# A nanobody against a Microviridae nonstructural protein

The surface covered by the binder combined strand, helix and loop, with hydrophobic side chains lying among small polar ones. It belonged to a nonstructural protein from Microviridae sp., possibly a single domain of it.

Target sequence: MKTILCSIFDIKSGVYTAPSAFMNDATAIRSATILRADPASPMYAHPEDYVLYKIGEFENTDCSITMETPPIPLGKFIEFKVPAAPTAVDPKNENDPRLEEAKS

Starting nanobody (VHH): QVQLVESGGGLVQAGGSLRLSCAASGSTFSIYSMGWYRQAPGKQRDFLAVIWDDGGTHYADSVKGRFTISRDNAKNTAYLQMNSLKVEDTAVYYCAARLDPFSVEKYWGQGTQVTVSS

Folding the sequences together gives this model.
């Protein structure tokens, strides 16, 4: 199975985060949208300073990485839609601090 | 895995101050972002403040100017200084640690009760 590898570039510091794997571009963008909406995230406070990049692909059957050269910008964090105020967490999210028990 | 223990909660009169501590163990503290949250009965857990591994901070509007987050990496401890406390600040206060910016997973402490009386 192939996953894509993404990193966040901080325009102000000039550095990339360690990469993370996603199923596809849409799941990476969904995760970025969650980060944009999370007040603990620097992408919430300063969305204009961060860019999501696709930097390659990972194949889990042979542990191969194919680099994307140059990296492809998937979007600036300022461009990702912020959901409306967080929906009420049912008692199990989050992964939630939900969670005496289940994550969510 | 990091384990977190909050302390410093208690009963305080409105206008008073408290300092909460969050002691971390079981992992390298300096690489985590540390946050403070609170939950009043019947409410969602609300974000209050974060201090990132580089020392940058962000505050919720409801506490900006009254609360100050800090960290002491040598003591593996994060702090929340709470000044000018109001009755509406009454809640269980939780610290959280997060490592991976793409992960929404946080490691949580057990919480400490803060009660502000008028």
């Amino acid at each position: 199975m192939k996953t894509i590898l993404c990193s966040i570039f901080d325009i102000k510091s000039g550095v990339y985060t360690a990469p993370s794997a996603f199923m596809n571009d849409a799941t990476a963008i969904r995760s970025a949208t969650i980060l944009r909406a999370d007040p603990a995230s620097p992408m919430y406070a300063h969305p204009e300073d961060y860019v999501l990049y696709k930097i390659g692909e990972f194949e889990n059957t042979d542990c191969s990485i194919t680099m994307e050269t140059p990296p492809i910008p998937l979007g600036k964090f300022i461009e990702f839609k912020v959901p409306a105020a967080p929906t009420a967490v049912d008692p199990k999210n989050e992964n939630d601090p939900r969670l005496e028990e289940a994550k969510s | 895995q990091v384990q977190l223990v909050e302390s410093g909660g208690g009963l305080v009169q409105a206008g008073g101050s408290l300092r909460l501590s969050c002691a971390a163990s079981g992992s390298t503290f300096s690489i985590y972002s540390m946050g403070w949250y609170r939950q009043a009965p019947g409410k969602q857990r609300d974000f209050l403040a974060v201090i990132w591994d580089d020392g940058g901070t962000h505050y919720a509007d409801s506490v900006k100017g009254r609360f100050t987050i800090s960290r002491d990496n040598a003591k593996n401890t994060a702090y929340l200084q709470m000044n000018s406390l109001k009755v509406e600040d009454t809640a269980v206060y939780y610290c959280a640690a997060r490592l991976d910016p793409f992960s929404v997973e946080k490691y949580w402490g057990q919480g400490t009760q803060v009660t502000v009386s008028s």

All structures and binding effects described here were computed, and none was measured. Residues are numbered sequentially along each chain, without an antibody numbering scheme. Every edit was made to the binder, on the best design so far, called the template. The first template was the starting nanobody, which could not be placed reliably on the target.

## Trial 1: positions 50 and 98

With arginine in place of Val50 in CDR2 and isoleucine in place of Arg98 in CDR3, the predicted grip on the target was looser than before. The pair moved a positive charge from one loop to the other. Neither design had a dependable pose, so contacts could not explain the decline, and the template stayed.

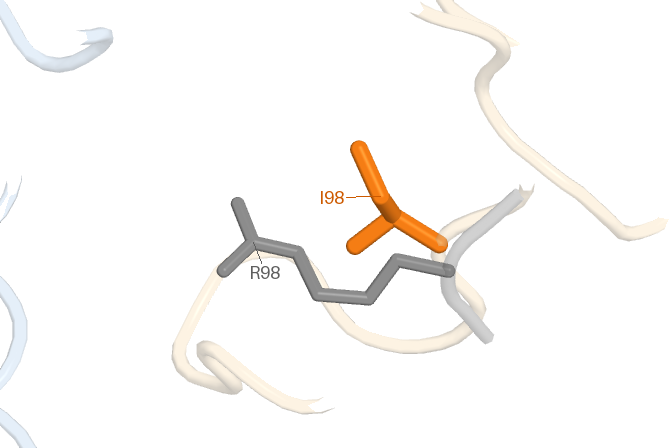
Isoleucine in place of Arg98, with the old binder overlaid on the new pose, the old side chain gray, the new one orange, and no target residue (otherwise blue) near enough to draw. Each close-up shows one of several predicted models, with close polar atoms joined by dashes; the text follows the consensus of the predictions, so the two can differ.

## Trial 2: positions 100 and 102

Carrying arginine in place of Asp100 and proline in place of Phe102, the binder was predicted to perform on a par with the template. These CDR3 edits reversed a charge and removed an aromatic ring, but the placement remained uncertain, so the tie said little about either position. Neither edit was kept.

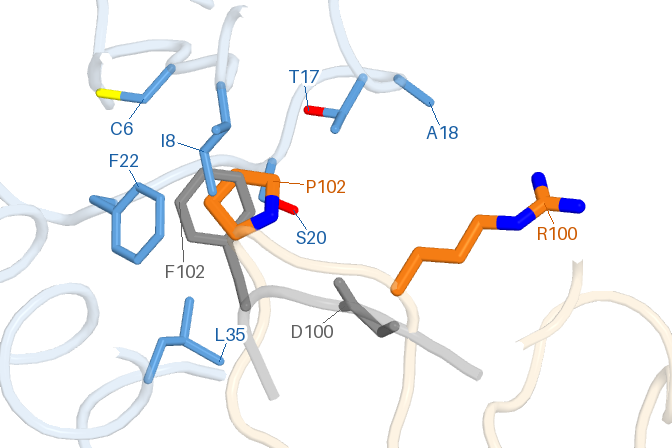
Arginine in place of Asp100 and proline in place of Phe102, with target residues including Ile8, Ser20, Phe22 and Leu35.

## Trial 3: positions 98 and 103

Tryptophan in place of Arg98, together with asparagine in place of Ser103, helped predicted binding. A credible pose emerged, with the binder's Trp98 resting against target Ala40, while Asn103 made no lasting contact. A broad ring plausibly suited alanine's small methyl group better than a flexible, charged chain, though the edits were not tested separately. Both entered the template.

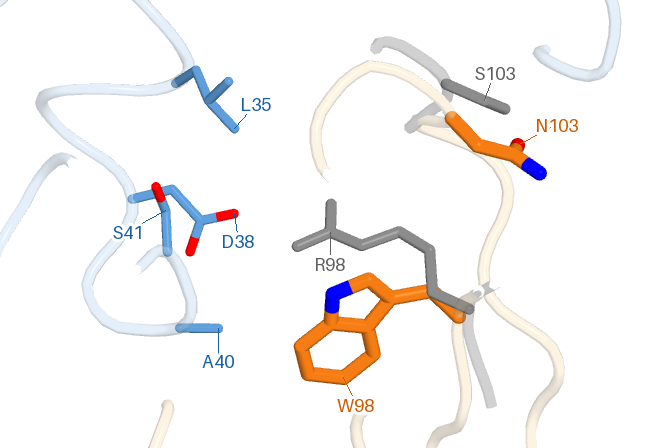
Tryptophan in place of Arg98 and asparagine in place of Ser103, with target Leu35, Asp38, Ala40 and Ser41.

## Trial 4: positions 56 and 104

For serine in place of Gly56 and arginine in place of Val104, the computed verdict was strongly beneficial. Position 56 in CDR2 stayed clear of the target. In CDR3, valine had made no stable contact, whereas arginine lay against target Phe22, perhaps because its long chain could reach the ring.

The pose also shifted. Binder Phe102 gained contact with target Ala32, and Asn103 formed a hydrogen bond to the target's Ala40 backbone, while binder His58 no longer packed against target Tyr44. The gain may have reflected this overall reseating and could not be credited to one edit. Both were carried forward.

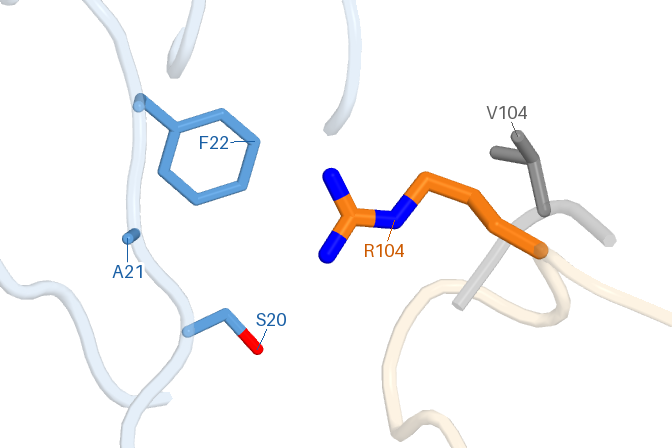
Arginine in place of Val104, with the old binder overlaid on the new pose, beside target Ser20, Ala21 and Phe22.

## Trial 5: positions 52 and 103

With leucine in place of Trp52 and valine in place of Asn103, the modelled grip was looser than the template's. The CDR2 tryptophan had covered target Ala40, Ser41 and Pro42 and hydrogen-bonded to the Ala40 backbone, whereas leucine only grazed Pro42. Valine retained asparagine's contact with target Leu35 but lost its hydrogen bonds to Asp38 and the Ala40 backbone.

In the altered pose, binder Phe102 left target Leu35, while binder Asp100 and Arg104 gained hydrogen bonds to target Ser20 and the Ala21 backbone, respectively. These apparently did not repay the losses, and the template stood.

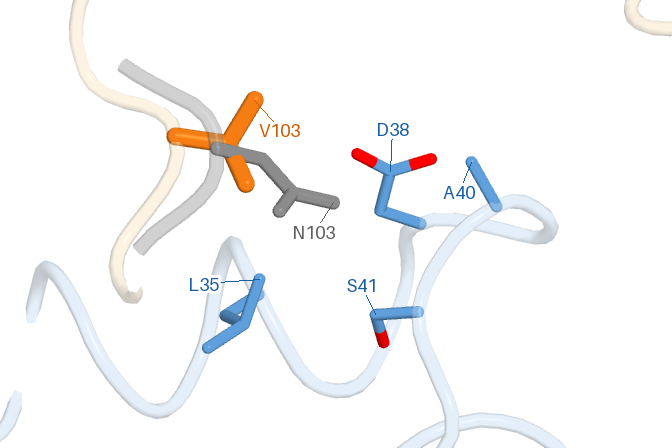
Valine in place of Asn103, with target Leu35, Asp38, Ala40 and Ser41.

## Trial 6: positions 101 and 102

The form with tryptophan in place of Pro101 and valine in place of Phe102 was predicted to perform far worse than the template, and it had no reliable pose. Proline had rested on target Thr17. Phenylalanine had occupied a largely hydrophobic patch formed by target Ile8, Ser20, Phe22, Ser31, Ala32, Leu35 and Leu52. Valine was probably too short to span it, and removing proline may also have loosened CDR3. Both edits were dropped.

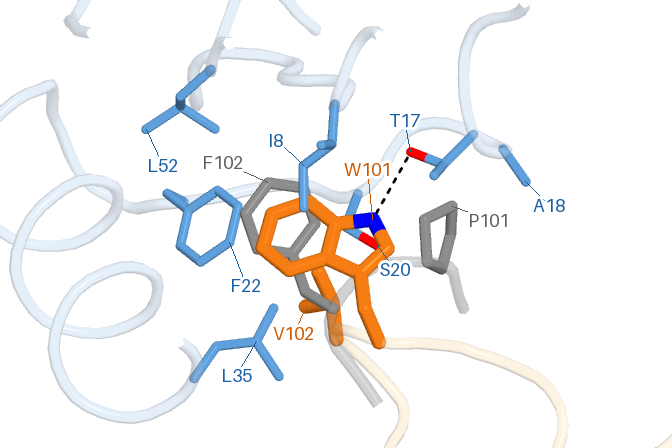
Tryptophan in place of Pro101 and valine in place of Phe102, with target residues including Ile8, Thr17, Phe22 and Leu35.

## Trial 7: positions 59 and 104

Glutamate in place of Tyr59, paired with tyrosine in place of Arg104, badly hurt predicted binding. Neither residue at position 59 in CDR2 engaged the target consistently. Tyr104 exchanged arginine's contact with target Phe22 for a hydrogen bond to Ser31. As the binder moved, its Asn103 lost both target Leu35 and the bond to the Ala40 backbone, which suggested a poorer seating of CDR3. The template was retained.

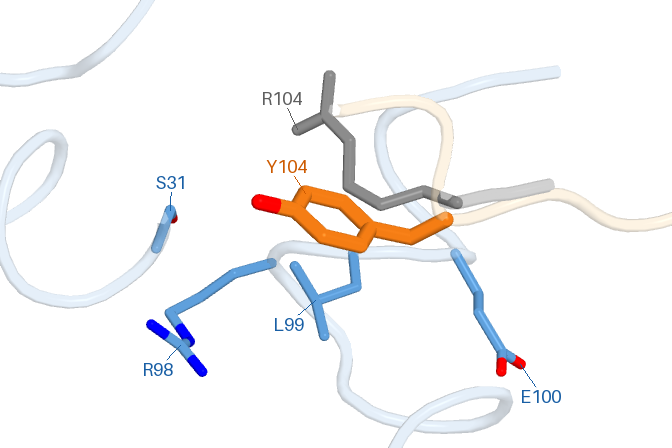
Tyrosine in place of Arg104, with the old binder overlaid on the new pose, near the target's Ser31, Arg98, Leu99 and Glu100.

## Trial 8: positions 58 and 102

For arginine in place of His58 and tyrosine in place of Phe102, the predicted verdict was strongly detrimental, with no trustworthy pose. The CDR2 histidine had only brushed target Pro39 and Tyr44. Tyrosine kept the ring at position 102 but added a hydroxyl, which may have been hard to accommodate in the hydrophobic patch. The arginine could also have contributed, and neither edit was kept.

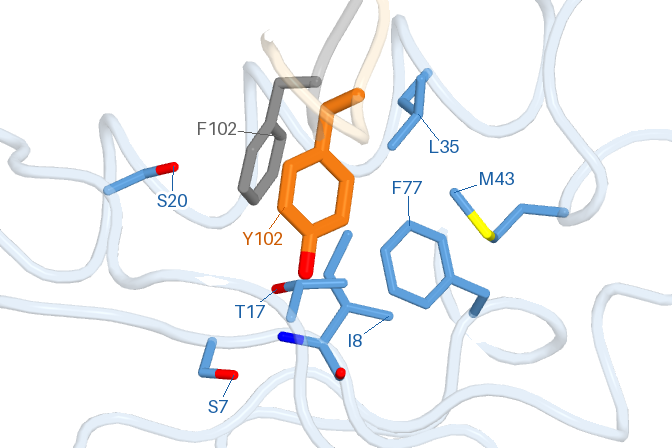
Tyrosine in place of Phe102, overlaid on the earlier design's pose, with target residues including Ile8, Ser20, Leu35 and Phe77.

## Trial 9: positions 59 and 101

With lysine in place of Tyr59 and glutamine in place of Pro101, the expected grip was much looser than before. Position 59 still had no regular partner, and glutamine touched target Thr17 as proline had. The pose shifted, and binder Trp52 stopped packing against target Ala40. These contacts hardly explained so large a drop, although proline's restraint on the loop may have mattered. The template was unchanged.

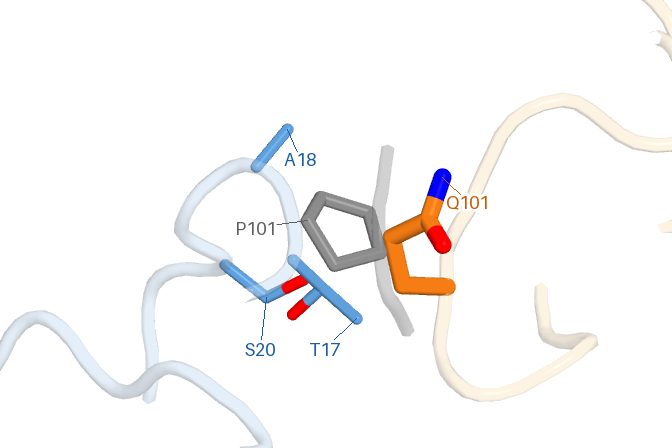
Glutamine in place of Pro101, with target Thr17, Ala18 and Ser20.

## Trial 10: positions 100 and 101

Given histidine in place of Asp100 and tyrosine in place of Pro101, the binder performed far worse than the template in the predictions. Histidine lost aspartate's faint contact with target Ser20. Tyrosine kept target Thr17 and also reached Leu35, Pro42 and Met43, but the pose changed, and binder Asn103 lost Leu35 and its bond to the Ala40 backbone. The added contacts seemed to come at the expense of an existing anchor, and the pair was discarded.

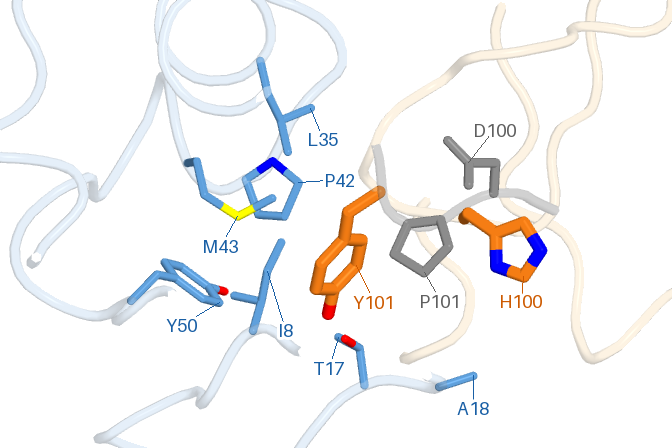
Histidine in place of Asp100 and tyrosine in place of Pro101, with target residues including Thr17, Leu35, Pro42 and Met43.

## Trial 11: positions 52 and 103

Methionine in place of Trp52, combined with tyrosine in place of Asn103, greatly weakened modelled binding. Methionine, lacking tryptophan's ring and its hydrogen-bond donor, merely skimmed target Pro42. Tyrosine lay against target Leu35, Asp38, Ala40 and Ser41 and kept the Ala40 backbone bond, but lost the bond to Asp38.

The binder shifted, gaining the same Asp100 and Arg104 hydrogen bonds as in trial 5, while its Val50 and Trp98 came away from target Ala40. Uncovering that alanine was a plausible cost. The template stayed.

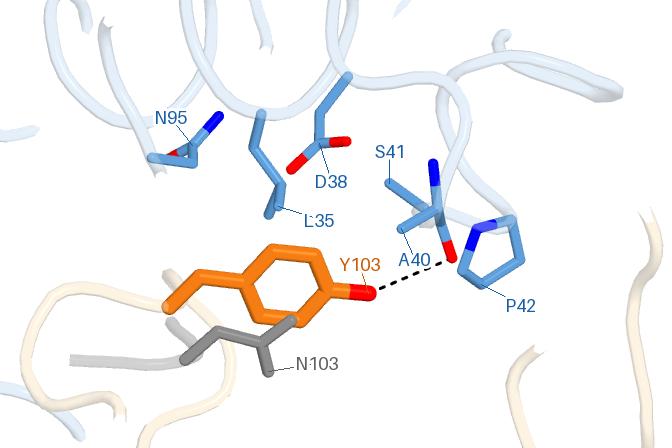
Tyrosine in place of Asn103, with target residues including Leu35, Asp38, Ala40 and Ser41.

## Trial 12: positions 59 and 102

The computed verdict on lysine in place of Tyr59 with valine in place of Phe102 was heavily unfavorable. No convincing pose remained. Since Tyr59 had no stable target contact, the loss of phenylalanine from the hydrophobic patch was the more direct explanation, though an unproven one. Neither edit was adopted.

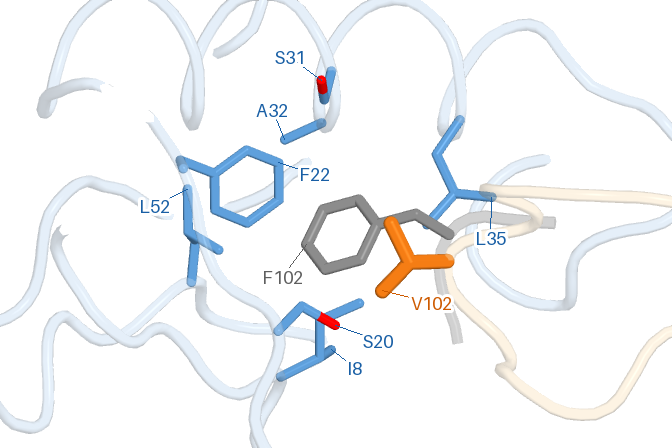
Valine in place of Phe102, overlaid on the earlier design's pose, with target residues including Ile8, Phe22, Ala32, Leu35 and Leu52.

## Trial 13: positions 50 and 104

With phenylalanine in place of Val50 and proline in place of Arg104, the predicted grip was far looser, and the placement became uncertain. Valine had touched target Ala40, where a larger ring may have caused crowding. Proline could hardly match arginine's reach toward target Phe22 and may have bent CDR3. Either edit could have been responsible, and both were set aside.

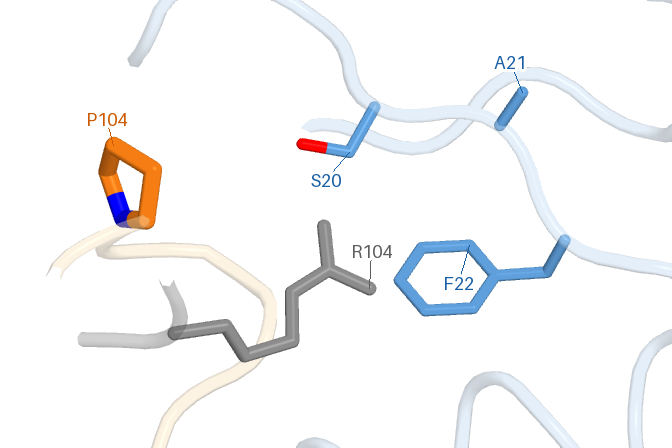
Proline in place of Arg104, with target Ser20, Ala21 and Phe22.

## Trial 14: positions 102 and 104

The form with leucine in place of Phe102 and threonine in place of Arg104 was expected to perform far below the template, and it lacked a dependable pose. Both original side chains had contacted target Phe22. Leucine preserved hydrophobic character without the flat ring, and threonine was much shorter than arginine, so together they probably covered less of this surface. The template held.

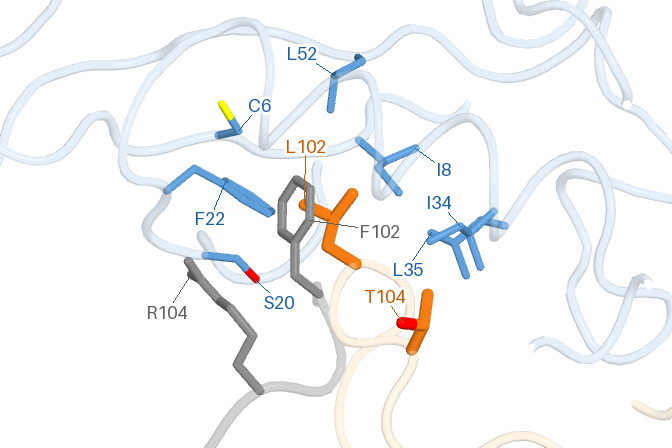
Leucine in place of Phe102 and threonine in place of Arg104, with target residues including Ile8, Phe22, Leu35 and Leu52.

## Trial 15: positions 59 and 102

Phenylalanine in place of Tyr59, alongside valine in place of Phe102, sharply reduced predicted binding and left no credible pose. The edit at position 59 removed only a hydroxyl from a residue outside the interface. That strengthened the inference that valine could not fill the target's hydrophobic patch. The pair was not kept.

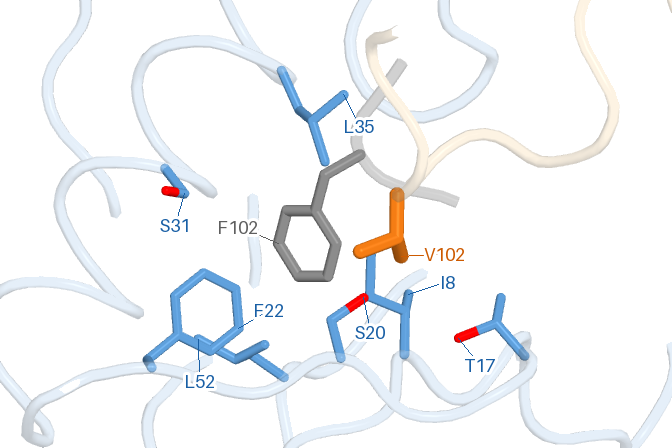
Valine in place of Phe102, with target residues including Ile8, Ser20, Phe22, Leu35 and Leu52.

## Trial 16: positions 59 and 101

For tryptophan in place of Tyr59 and leucine in place of Pro101, the modelled verdict was severely detrimental, and the binder could not be placed with confidence. Of the two original residues, only proline had a steady partner, target Thr17. Leucine was also nonpolar but could not restrain the backbone in the same way, which again hinted at a role for loop shape. The template remained.

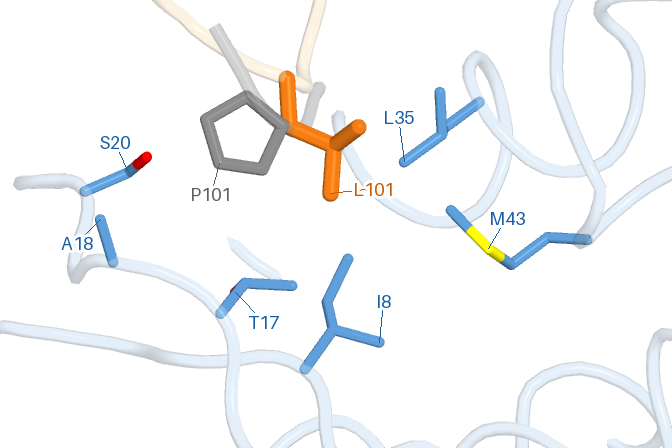
Leucine in place of Pro101, with target residues including Thr17, Ala18, Leu35 and Met43.

## Trial 17: positions 52 and 106

With asparagine in place of Trp52 and tryptophan in place of Lys106, the computed grip was much looser than the template's, and the pose was unreliable. Asparagine could donate a hydrogen bond but was probably too small to cover target Ala40, Ser41 and Pro42. The CDR3 lysine had formed a salt bridge with target Asp38, which uncharged tryptophan could not reproduce. The two costs could not be separated, and both edits were dropped.

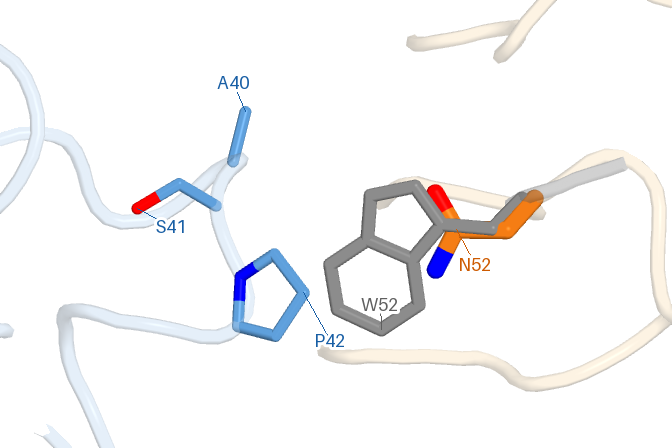
Asparagine in place of Trp52, overlaid on the earlier design's pose, with target Ala40, Ser41 and Pro42.

## Trial 18: positions 59 and 102

Bearing asparagine in place of Tyr59 and valine in place of Phe102, the binder was predicted to perform much worse than the template. Again no firm pose was found. The same result with charged, aromatic and small polar residues at position 59 pointed toward the shared loss of Phe102 from the target's hydrophobic patch. The template was kept.

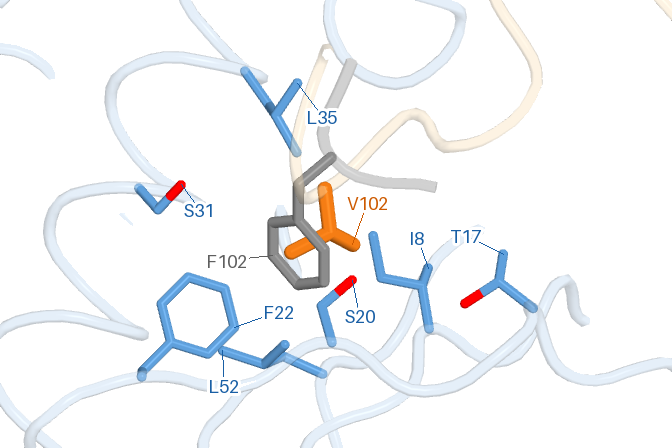
Valine in place of Phe102, with target residues including Ile8, Phe22, Ser31, Leu35 and Leu52.

## Trial 19: positions 52 and 103

Leucine in place of Trp52, with arginine in place of Asn103, did great harm to predicted binding. Leucine made none of tryptophan's contacts. Arginine touched target Leu35 and Ser41 and kept the Ala40 backbone bond, but despite its charge it did not pair with Asp38.

The shifted pose gained the Asp100 and Arg104 hydrogen bonds of trial 5, but binder Val50 and Trp98 lost target Ala40, and Phe102 lost target Leu35. Trial 5 had the same leucine and a smaller decline, which suggested that, in this setting, bulky arginine fitted position 103 less well than valine. Neither edit was adopted.

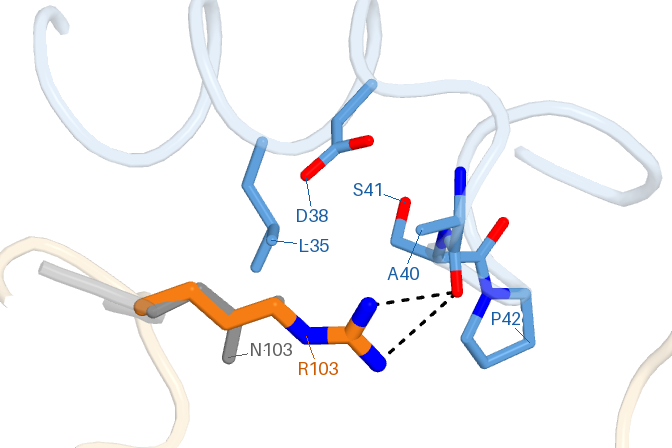
Arginine in place of Asn103, with the old binder overlaid on the new pose, near target Leu35, Asp38, Ala40, Ser41 and Pro42.

## The resulting design and what the target wants

The best design overall came from trial 4. It differed from the start by Ser56, Trp98, Asn103 and Arg104, had a confidently modelled interface, and was predicted to bind far better.

Final sequence: QVQLVESGGGLVQAGGSLRLSCAASGSTFSIYSMGWYRQAPGKQRDFLAVIWDDGSTHYADSVKGRFTISRDNAKNTAYLQMNSLKVEDTAVYYCAAWLDPFNREKYWGQGTQVTVSS

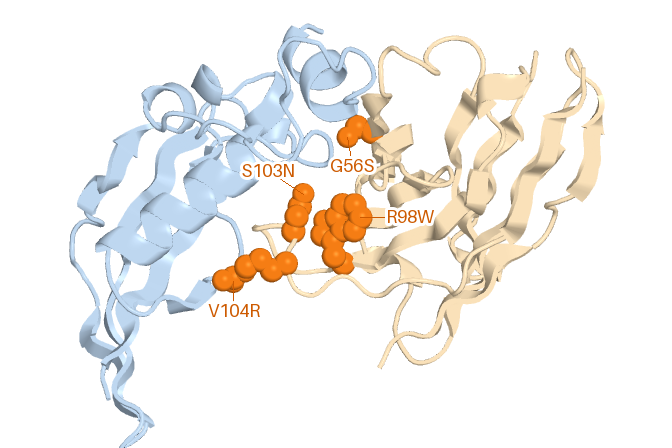
The whole final complex, with the target pale blue, the binder pale orange and the side chains that differ from the start as orange spheres.

The predictions favored a binder that held two neighboring areas of the target. The first was the hydrophobic patch around target Ile8, Phe22, Leu35 and Leu52, best served by phenylalanine at binder position 102. Beside it, the preferred residues were a rigid proline at 101, against target Thr17, and a long arginine at 104, against target Phe22.

The second was the target loop from Asp38 to Pro42. Here the predictions favored tryptophan at binder position 52, which offered both a broad face and a hydrogen bond to the Ala40 backbone. Binder Val50, Trp98 and framework Phe47 added nonpolar cover around Ala40, with Phe47 also touching target Pro39. A compact, polar asparagine at 103 bonded to target Asp38 and the Ala40 backbone, and a positive lysine at 106 paired with Asp38.

Because edits always came in pairs, these preferences remained inferences. Within that limit, the predictions argued against smaller or more polar side chains at binder positions 52 and 102, against replacing Pro101 or Arg104, and against bulk at 101 or 103 that added contacts while displacing the binder from the target's Ala40 loop.